# Side-chain swaps in a minibinder against an Oryzeae kinase-domain protein

The starting design is a 77-residue helical minibinder that rests its first and third helices on a serine-threonine/tyrosine-protein kinase catalytic domain-containing protein from Oryzeae. All structures and outcomes here are computed rather than measured, with each effect inferred by comparing predicted interfaces.

Target sequence, possibly one domain of the protein: MKGHLTAKADVFAFGVVTLETVAGRLNTDNSLEESKIYLLEWVWSLYEKKQVLGIVDPRLKAFNPKEAMRVIHVALLCTQGSPHQ

Starting binder: MSEEELEKIKRELFDFLIRIINENIDEELKEPLKEIIKRYEEAKDKKEAKEVEKEFLEYYKKNAKPLIKSIKEKLNQ

This is the structural model for those sequences.
Amino acid sequence: MKGHLTAKADVFAFGVVTLETVAGRLNTDNSLEESKIYLLEWVWSLYEKKQVLGIVDPRLKAFNPKEAMRVIHVALLCTQGSPHQ
Amino acid sequence: MSEEELEKIKRELFDFLIRIINENIDEELKEPLKEIIKRYEEAKDKKEAKEVEKEFLEYYKKNAKPLIKSIKEKLNQ
Repeated sequence: MKGHLTAKADVFAFGVVTLETVAGRLNTDNSLEESKIYLLEWVWSLYEKKQVLGIVDPRLKAFNPKEAMRVIHVALLCTQGSPHQ
Repeated sequence: MSEEELEKIKRELFDFLIRIINENIDEELKEPLKEIIKRYEEAKDKKEAKEVEKEFLEYYKKNAKPLIKSIKEKLNQ
């Protein structure tokens, strides 16, 4: 029972960390949830416009655009909705 | 989504994150991450792997600002 809710919370956290890492954007002065909401809205808007890869610096080592698109898509799905749903 | 599907996704994100961060941060920040990677490679079951994943989240939360700064500075070199 609790493992499912904990797993969703963990996946949500990893989704947020992933987006922060690829976007190079972190807001340590805000609450985590406020930072997640603002970042998530911004990334989602770019994703809908097919511009989301523009947030990732192509010079990141161990990175390629195809993997980045997959990872960003997965991270957005992980952070969609409540961890409880 | 099943717990198994959630665990697969979590591992996919975790594998990506440790690789990207490890390859793009200053050596001073790498020491705790190297220990996390070593423990993950040595994990014998799902319970140990989940513990390491939580250690990573704690490491990131504690070090997020310098990690992001270090990544950006290395890209500008």

On binder helix 1, Leu13, Phe16 and Leu17 cover a largely nonpolar surface that includes target Phe14, Val17, Thr18, Val71 and Val74. Binder Lys10, Glu12 and Arg19 form salt bridges with target Asp10, Arg70 and Glu67, respectively. Helix 3 also leans on target Phe14, then runs on to the loops around target Gly24 and Arg59.

Each design is compared with the template, the best design so far. Swapped residues always belong to the binder.

## Design 1: p.Arg19Val + p.Ala64Ser

With p.Arg19Val + p.Ala64Ser, the binder is expected to bind about as tightly as before. Arg19, on helix 1, bridges to target Glu67 and hydrogen-bonds to the backbone of target Ala62, whereas valine only grazes Ala62. Position 64 brushes target Leu26 either way. The lost polar contacts may be dispensable, or offset by new packing from binder Ile20 and Ile68. The template stays.

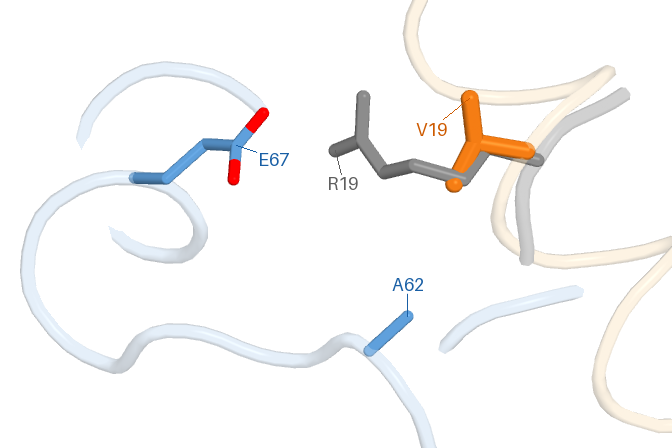
Close-up of p.Arg19Val near target Ala62 and Glu67, with the old side chain gray, the new one orange and target residues blue. Here and below, any dashes link polar atoms that lie close in one sampled model; only those that persist from model to model count as bonds in the text.

## Design 2: p.Lys54Arg + p.Leu75Gly

Applied to this binder, p.Lys54Arg + p.Leu75Gly is predicted to be beneficial for binding. On helix 3, Lys54 hardly reaches target Asp10, but arginine forms a salt bridge with it. Gly75 gives up leucine's packing on target Asp57, Arg59 and Leu60, along with a backbone hydrogen bond. The new bridge is a plausible source of the gain, though neither swap is tested alone. Both enter the template.

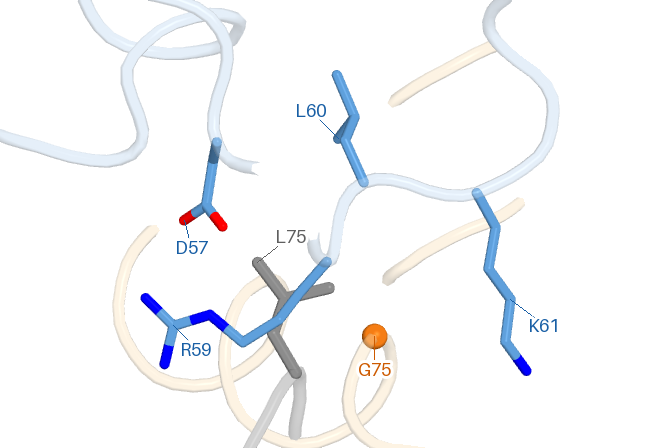
Close-up of p.Leu75Gly with target Asp57, Arg59, Leu60 and Lys61.

## Design 3: p.Glu53Tyr + p.Leu57Tyr

What p.Glu53Tyr + p.Leu57Tyr produces in the prediction is weaker binding. Position 53 packs on target Phe14 before and after. Leu57 sits against target Ala13 and Phe14, while Tyr57 trades Phe14 for Val17. Binder Leu13 also loses some packing, so the added rings may disturb how the helices sit. Neither swap is kept.

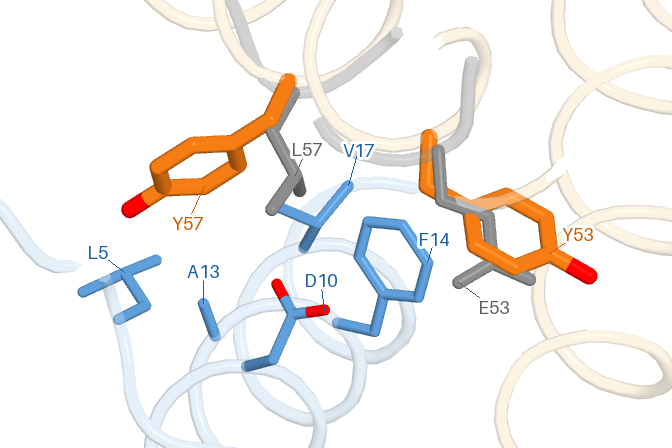
Close-up of p.Glu53Tyr + p.Leu57Tyr with target Ala13, Phe14 and Val17.

## Design 4: p.Phe16Leu + p.Glu58Leu + p.Lys72Ile

Taken together, p.Phe16Leu + p.Glu58Leu + p.Lys72Ile appears in the model to disfavor binding strongly. Phe16 spans target Thr18, Val22, Phe63, Glu67 and Val71, and the smaller leucine retains only Val71. Ile72 still packs on the target loops but loses lysine's hydrogen bond to the backbone of target Gly24. Position 58 has little contact to lose. The missing ring is the likeliest cause, although it is not isolated. The template stays.

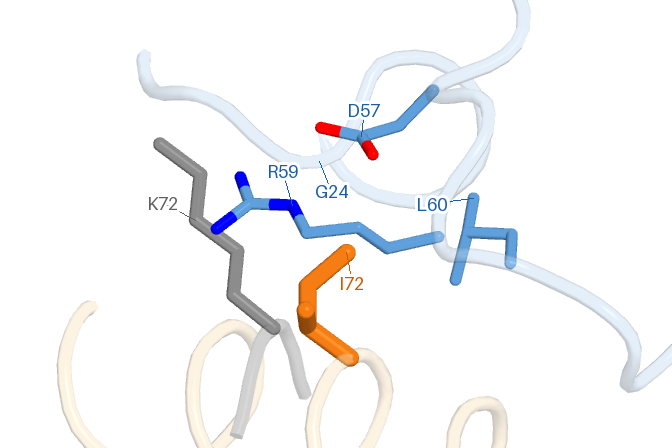
Close-up of p.Lys72Ile with target Gly24, Asp57, Arg59 and Leu60.

## Design 5: p.Ile20Arg + p.Leu57Tyr + p.Asn76Gln

The computed verdict on p.Ile20Arg + p.Leu57Tyr + p.Asn76Gln is greatly reduced binding. The model cannot place this binder reliably, so its new contacts are unknown. In the template, Ile20 packs on target Leu60, Ala62 and Phe63, Leu57 on target Ala13 and Phe14, and Asn76 on target Arg59. Tyr57 still allows a pose in design 3, which casts suspicion on putting a charge in Ile20's nonpolar site. All three are dropped.

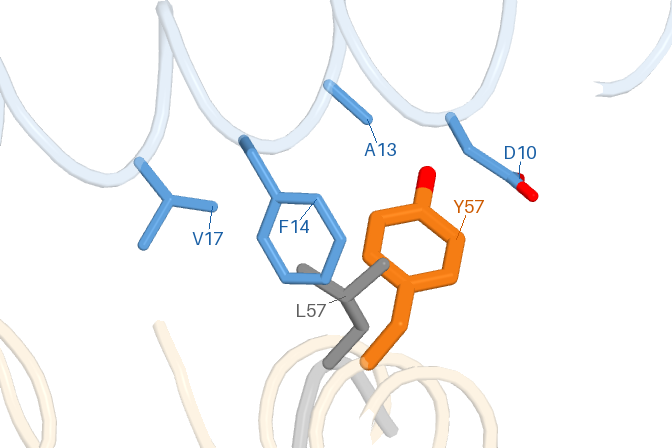
Close-up of p.Leu57Tyr with target Asp10, Ala13, Phe14 and Val17.

## Design 6: p.Asn24Tyr

With p.Asn24Tyr, the binder is expected to bind less tightly. Asn24, on helix 1, packs on target Lys61 and hydrogen-bonds to its backbone. Here tyrosine does neither and only skims target Thr21, so the loss probably reflects a released hold on the loop. The template keeps asparagine.

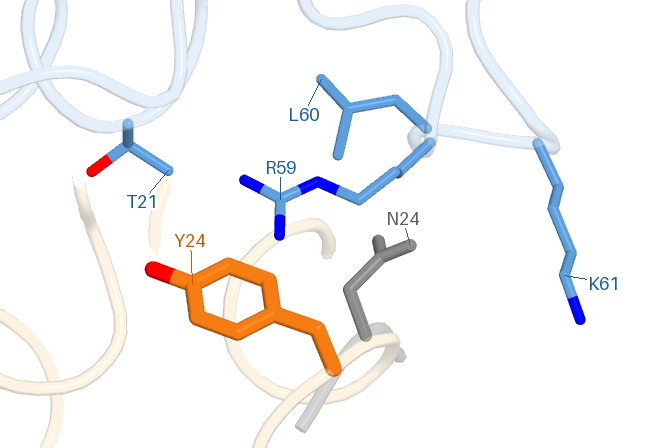
Close-up of p.Asn24Tyr with target Thr21, Arg59, Leu60 and Lys61.

## Design 7: p.Lys10Leu + p.Leu17Phe + p.Lys72Glu

Applied to this binder, p.Lys10Leu + p.Leu17Phe + p.Lys72Glu is predicted to be highly detrimental to binding. No dependable pose emerges. In the template, Leu17 fits among target Phe14, Val17, Thr18 and Thr21, where a rigid ring may sit poorly. Leu10 removes a charge near target Asp10, and Glu72 replaces the lysine that hydrogen-bonds to target Gly24. These effects cannot be separated, and the template stays.

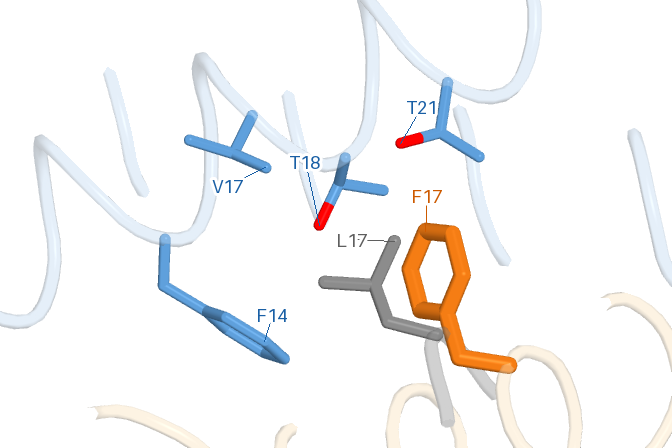
Close-up of p.Leu17Phe with target Phe14, Val17, Thr18 and Thr21.

## Design 8: p.Ile68His

What p.Ile68His produces is tighter predicted binding. Ile68, on helix 3, packs only on target Gly24, while histidine also reaches target Glu20 and Arg25. A flat, polar ring probably suits this charged rim better than a branched hydrocarbon. Binder Lys72 loses its packing on target Gly24, but the balance is favorable, and His68 joins the template.

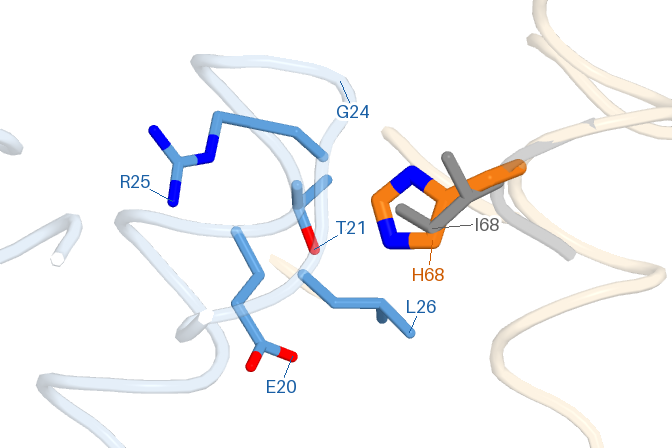
Close-up of p.Ile68His with target Glu20, Gly24 and Arg25.

## Design 9: p.Lys8Glu

Taken on its own, p.Lys8Glu appears binding-neutral in the model. Neither side chain at this helix 1 position makes lasting contact with the target, which probably explains why reversing the charge matters so little. Lys8 stays.

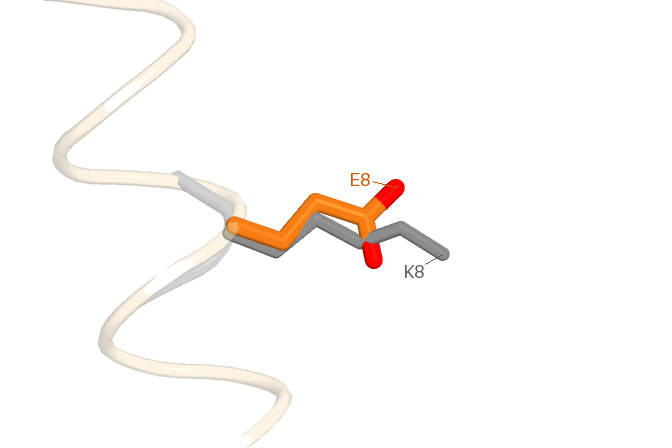
Close-up of p.Lys8Glu, with no target residue near enough to be drawn.

## Design 10: p.Leu6Glu + p.Lys10Asn

The computed verdict on p.Leu6Glu + p.Lys10Asn is essentially unchanged binding. Glu6 keeps leucine's contact with target Val11, adds target Ala7 and Lys8, and hydrogen-bonds to the Lys8 backbone. Asn10 retains lysine's packing and hydrogen-bonds to the backbone of target Ala7. Packing lost by binder Ile9 and Leu13 may cancel these gains. The template stays.

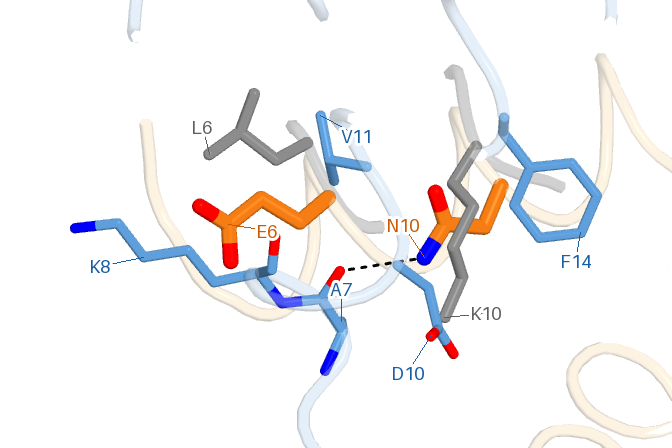
Close-up of p.Leu6Glu + p.Lys10Asn with target Ala7, Lys8, Asp10 and Val11.

## Design 11: p.Leu57Arg + p.Gly75Gln

With p.Leu57Arg + p.Gly75Gln, the binder is expected to bind far less tightly. Arg57 forms a salt bridge with target Asp10 but abandons leucine's packing on target Ala13 and Phe14, and binder Arg54 loses its packing on Asp10. Gln75 adds contact with target Arg59. The new charge pair seems a poor substitute for nonpolar cover, and both swaps are dropped.

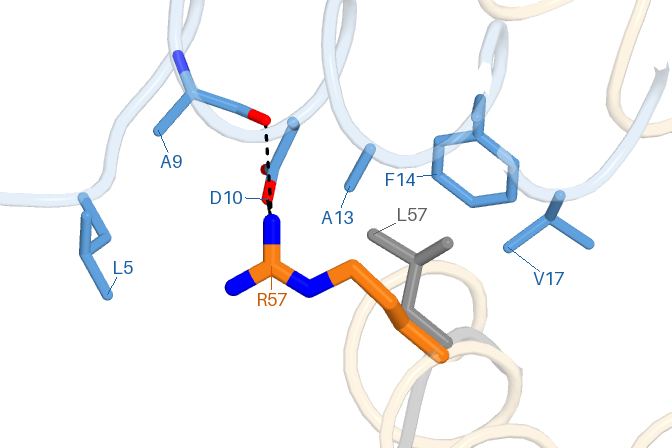
Close-up of p.Leu57Arg with target Asp10, Ala13 and Phe14.

## Design 12: p.Glu23Arg + p.Glu53Asp + p.Phe56Gln

Applied to this binder, p.Glu23Arg + p.Glu53Asp + p.Phe56Gln is predicted to be very damaging to binding. Its placement is too uncertain to read contacts from. In the template, Glu23 only grazes target Ala62, while Glu53 and Phe56 both pack on target Phe14. Shortening one and making the other polar may leave that ring poorly covered. The template stays.

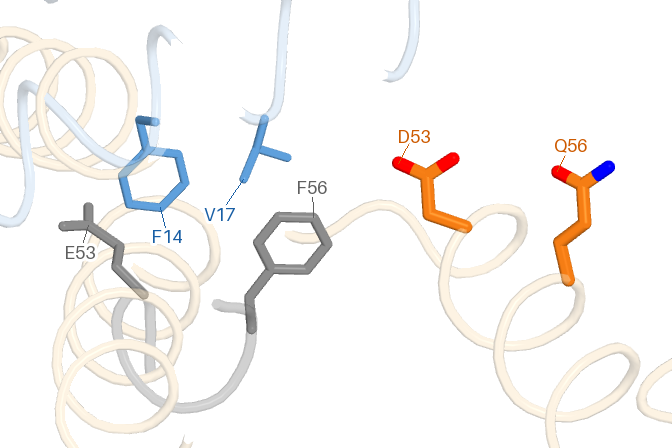
Close-up of p.Glu53Asp + p.Phe56Gln, laid onto the template's pose, with target Phe14 and Val17.

## Design 13: p.Lys10Arg + p.Leu13Glu + p.Leu17Trp

What p.Lys10Arg + p.Leu13Glu + p.Leu17Trp produces is much weaker predicted binding. The model finds no trustworthy arrangement. Leu13 normally nestles among target Phe14, Thr18, Val71, Val74, Ala75 and Cys78, where a carboxylate would be costly to bury. Trp17 adds bulk one turn away, while Arg10 preserves the charge near target Asp10. No single swap can be blamed, and none is kept.

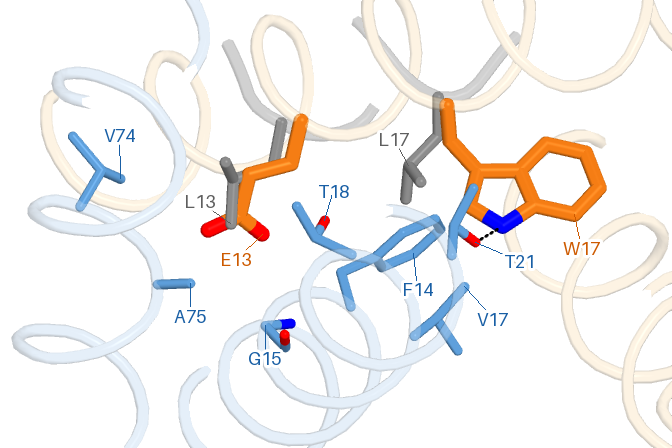
Close-up of p.Leu13Glu + p.Leu17Trp with target Phe14, Val17, Thr18 and Val74.

## Design 14: p.Lys72Arg

Taken on its own, p.Lys72Arg is modelled as neutral for binding. Both side chains pack on target Arg59 and hold a positive charge close to it, so the swap seems neither to add contact nor to relieve repulsion. The template keeps lysine.

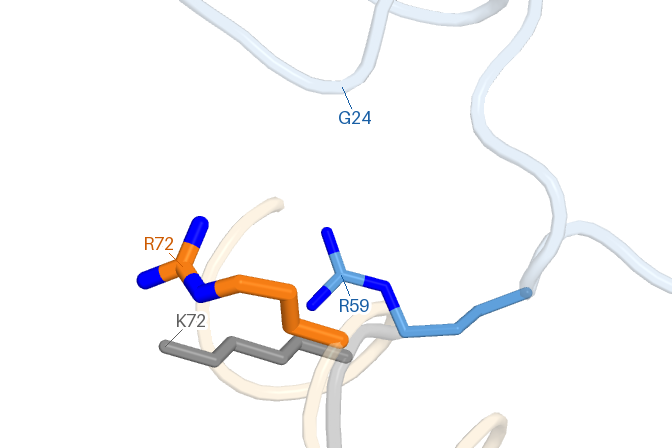
Close-up of p.Lys72Arg with target Gly24 and Arg59.

## Design 15: p.Leu57Asn

The computed verdict on p.Leu57Asn is sharply reduced binding. This one swap leaves the binder without a reliable pose. Asparagine is close to leucine in size but polar, which suggests that target Ala13 and Phe14 need a nonpolar partner. The tyrosine and arginine designs are consistent with a preference for a compact, nonpolar side chain. Leu57 stays.

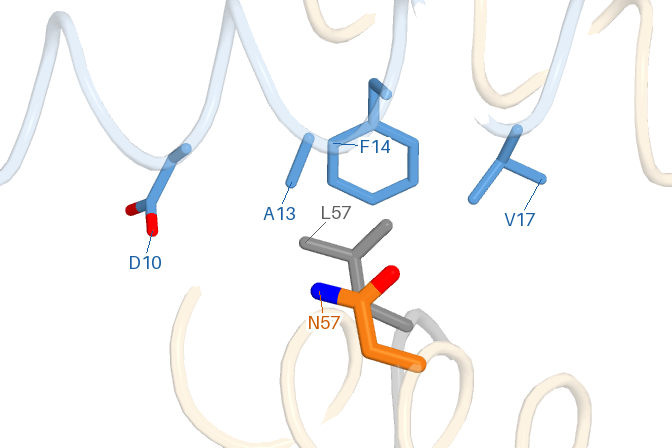
Close-up of p.Leu57Asn with target Asp10, Ala13, Phe14 and Val17.

## Design 16: p.Leu6Ala + p.Lys10Asn + p.Leu13Asp

With p.Leu6Ala + p.Lys10Asn + p.Leu13Asp, the binder is expected to bind less tightly. Positions 6 and 10, which both packed on target Val11, lose steady contact with the target. Asp13 keeps only target Phe14 and Val71 from leucine's broad footprint, but finds a salt bridge with target Arg70. That bridge may soften the cost of an acid here without repaying the lost packing. The template stays.

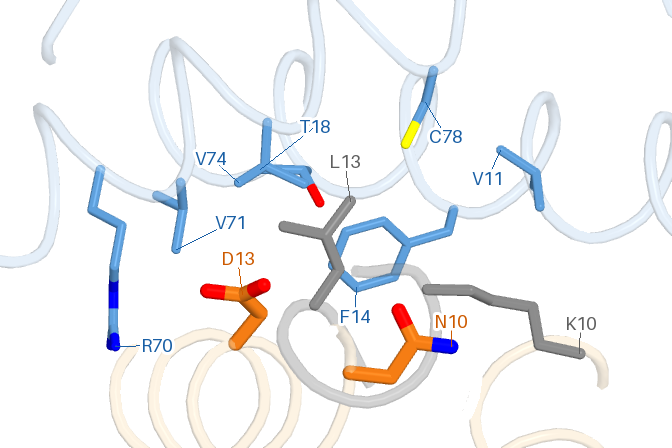
Close-up of p.Lys10Asn + p.Leu13Asp with target Val11, Phe14, Arg70 and Val71.

## Design 17: p.Met1Ile + p.Glu12Tyr + p.Leu17Trp

Applied to this binder, p.Met1Ile + p.Glu12Tyr + p.Leu17Trp is predicted to be detrimental to binding. Tyr12 exchanges the salt bridge with target Arg70 for packing on target Val71 and Val74. Trp17 hydrogen-bonds to target Thr21 but loses target Phe14 and Thr18, and Ile1 gives up a faint contact with target Leu77. Binder Ile9 and Leu13 also lose packing, as if the larger rings unseat helix 1. None is kept.

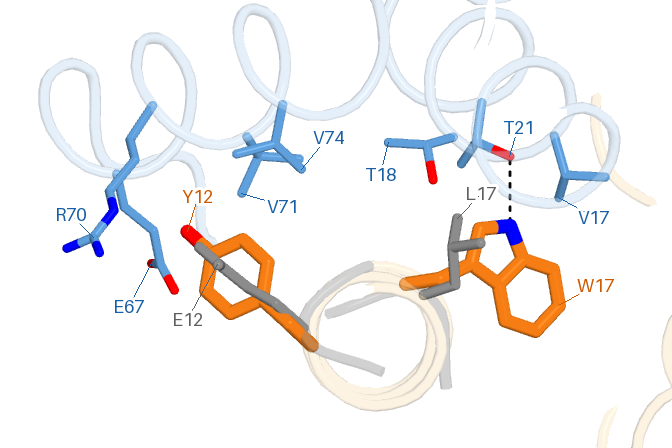
Close-up of p.Glu12Tyr + p.Leu17Trp with target Val17, Thr21, Arg70, Val71 and Val74.

## Design 18: p.Lys10Asn + p.Asn24Tyr + p.Lys72Arg

What p.Lys10Asn + p.Asn24Tyr + p.Lys72Arg produces is tighter predicted binding. Asn10 sheds lysine's packing on target Asp10 and Val11, keeps target Phe14, and hydrogen-bonds to the backbone of target Ala7. Tyr24 packs on target Leu60 and Ala62, preserving asparagine's backbone hydrogen bond to target Lys61 and adding one to Ala62. Arg72 sits by target Arg59 much as lysine did.

Tyr24 misses this loop in design 6, on a template without His68, so its value seems to depend on context. Arg72 is neutral alone and Asn10 is part of a neutral pair, so the credit belongs to the combination. All three enter the template.

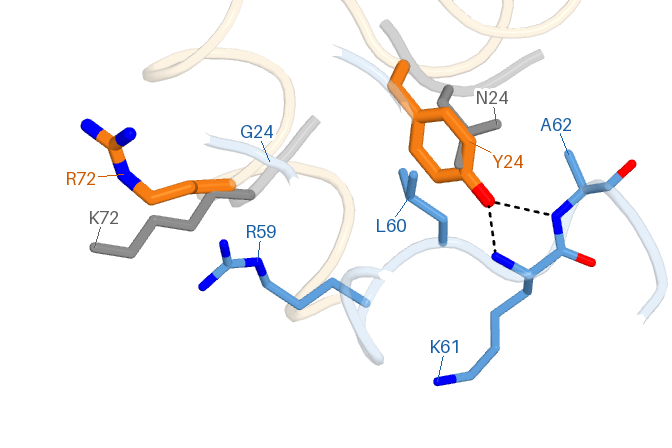
Close-up of p.Asn24Tyr + p.Lys72Arg with target Arg59, Leu60, Lys61 and Ala62.

## The final design

Design 18 is the best overall. It carries p.Lys10Asn + p.Asn24Tyr + p.Lys54Arg + p.Ile68His + p.Lys72Arg + p.Leu75Gly, has a confidently modelled interface, and is predicted to bind far better than the starting design.

Final binder: MSEEELEKINRELFDFLIRIINEYIDEELKEPLKEIIKRYEEAKDKKEAKEVEREFLEYYKKNAKPLHKSIREKGNQ

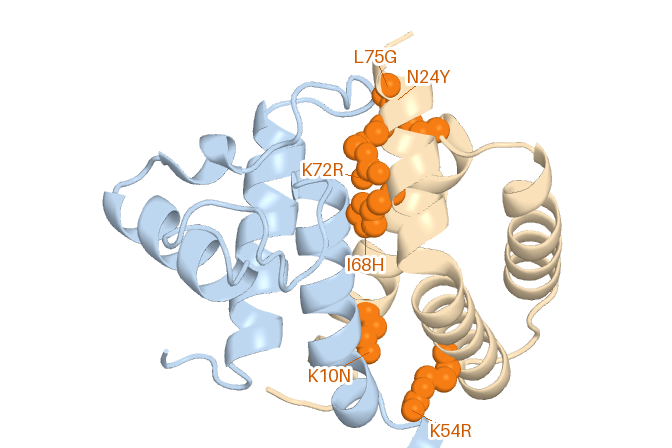
The whole final complex, with the target pale blue, the binder pale orange and side chains that differ from the start as orange spheres.

## What this target wants from a binder

The predictions favor close nonpolar packing on target Phe14 and the neighboring helical surface. The clearest case is binder Leu57, against target Ala13 and Phe14. Evidence from combined swaps also supports leucines at binder positions 13 and 17, phenylalanines at 16 and 56, and isoleucine at 20. Designs that make these positions polar or charged, shrink Phe16, or put rings at 17 or 57 are all predicted to bind more weakly, even when a new salt bridge forms.

Around that center, the predictions favor polar side chains that reach a partner. Binder His68, against target Glu20, Gly24 and Arg25, is the one gain traced to a single swap. Arg54 bridging to target Asp10, Asn10 bonding to the target Ala7 backbone, and Tyr24 holding the backbone of target Lys61 and Ala62 each belong to a favored combination. Binder positions 8, 19 and 64 appear tolerant of the swaps tried, and 72 accepts lysine or arginine. The predictions leave room for change at the rim, provided the nonpolar center stays intact.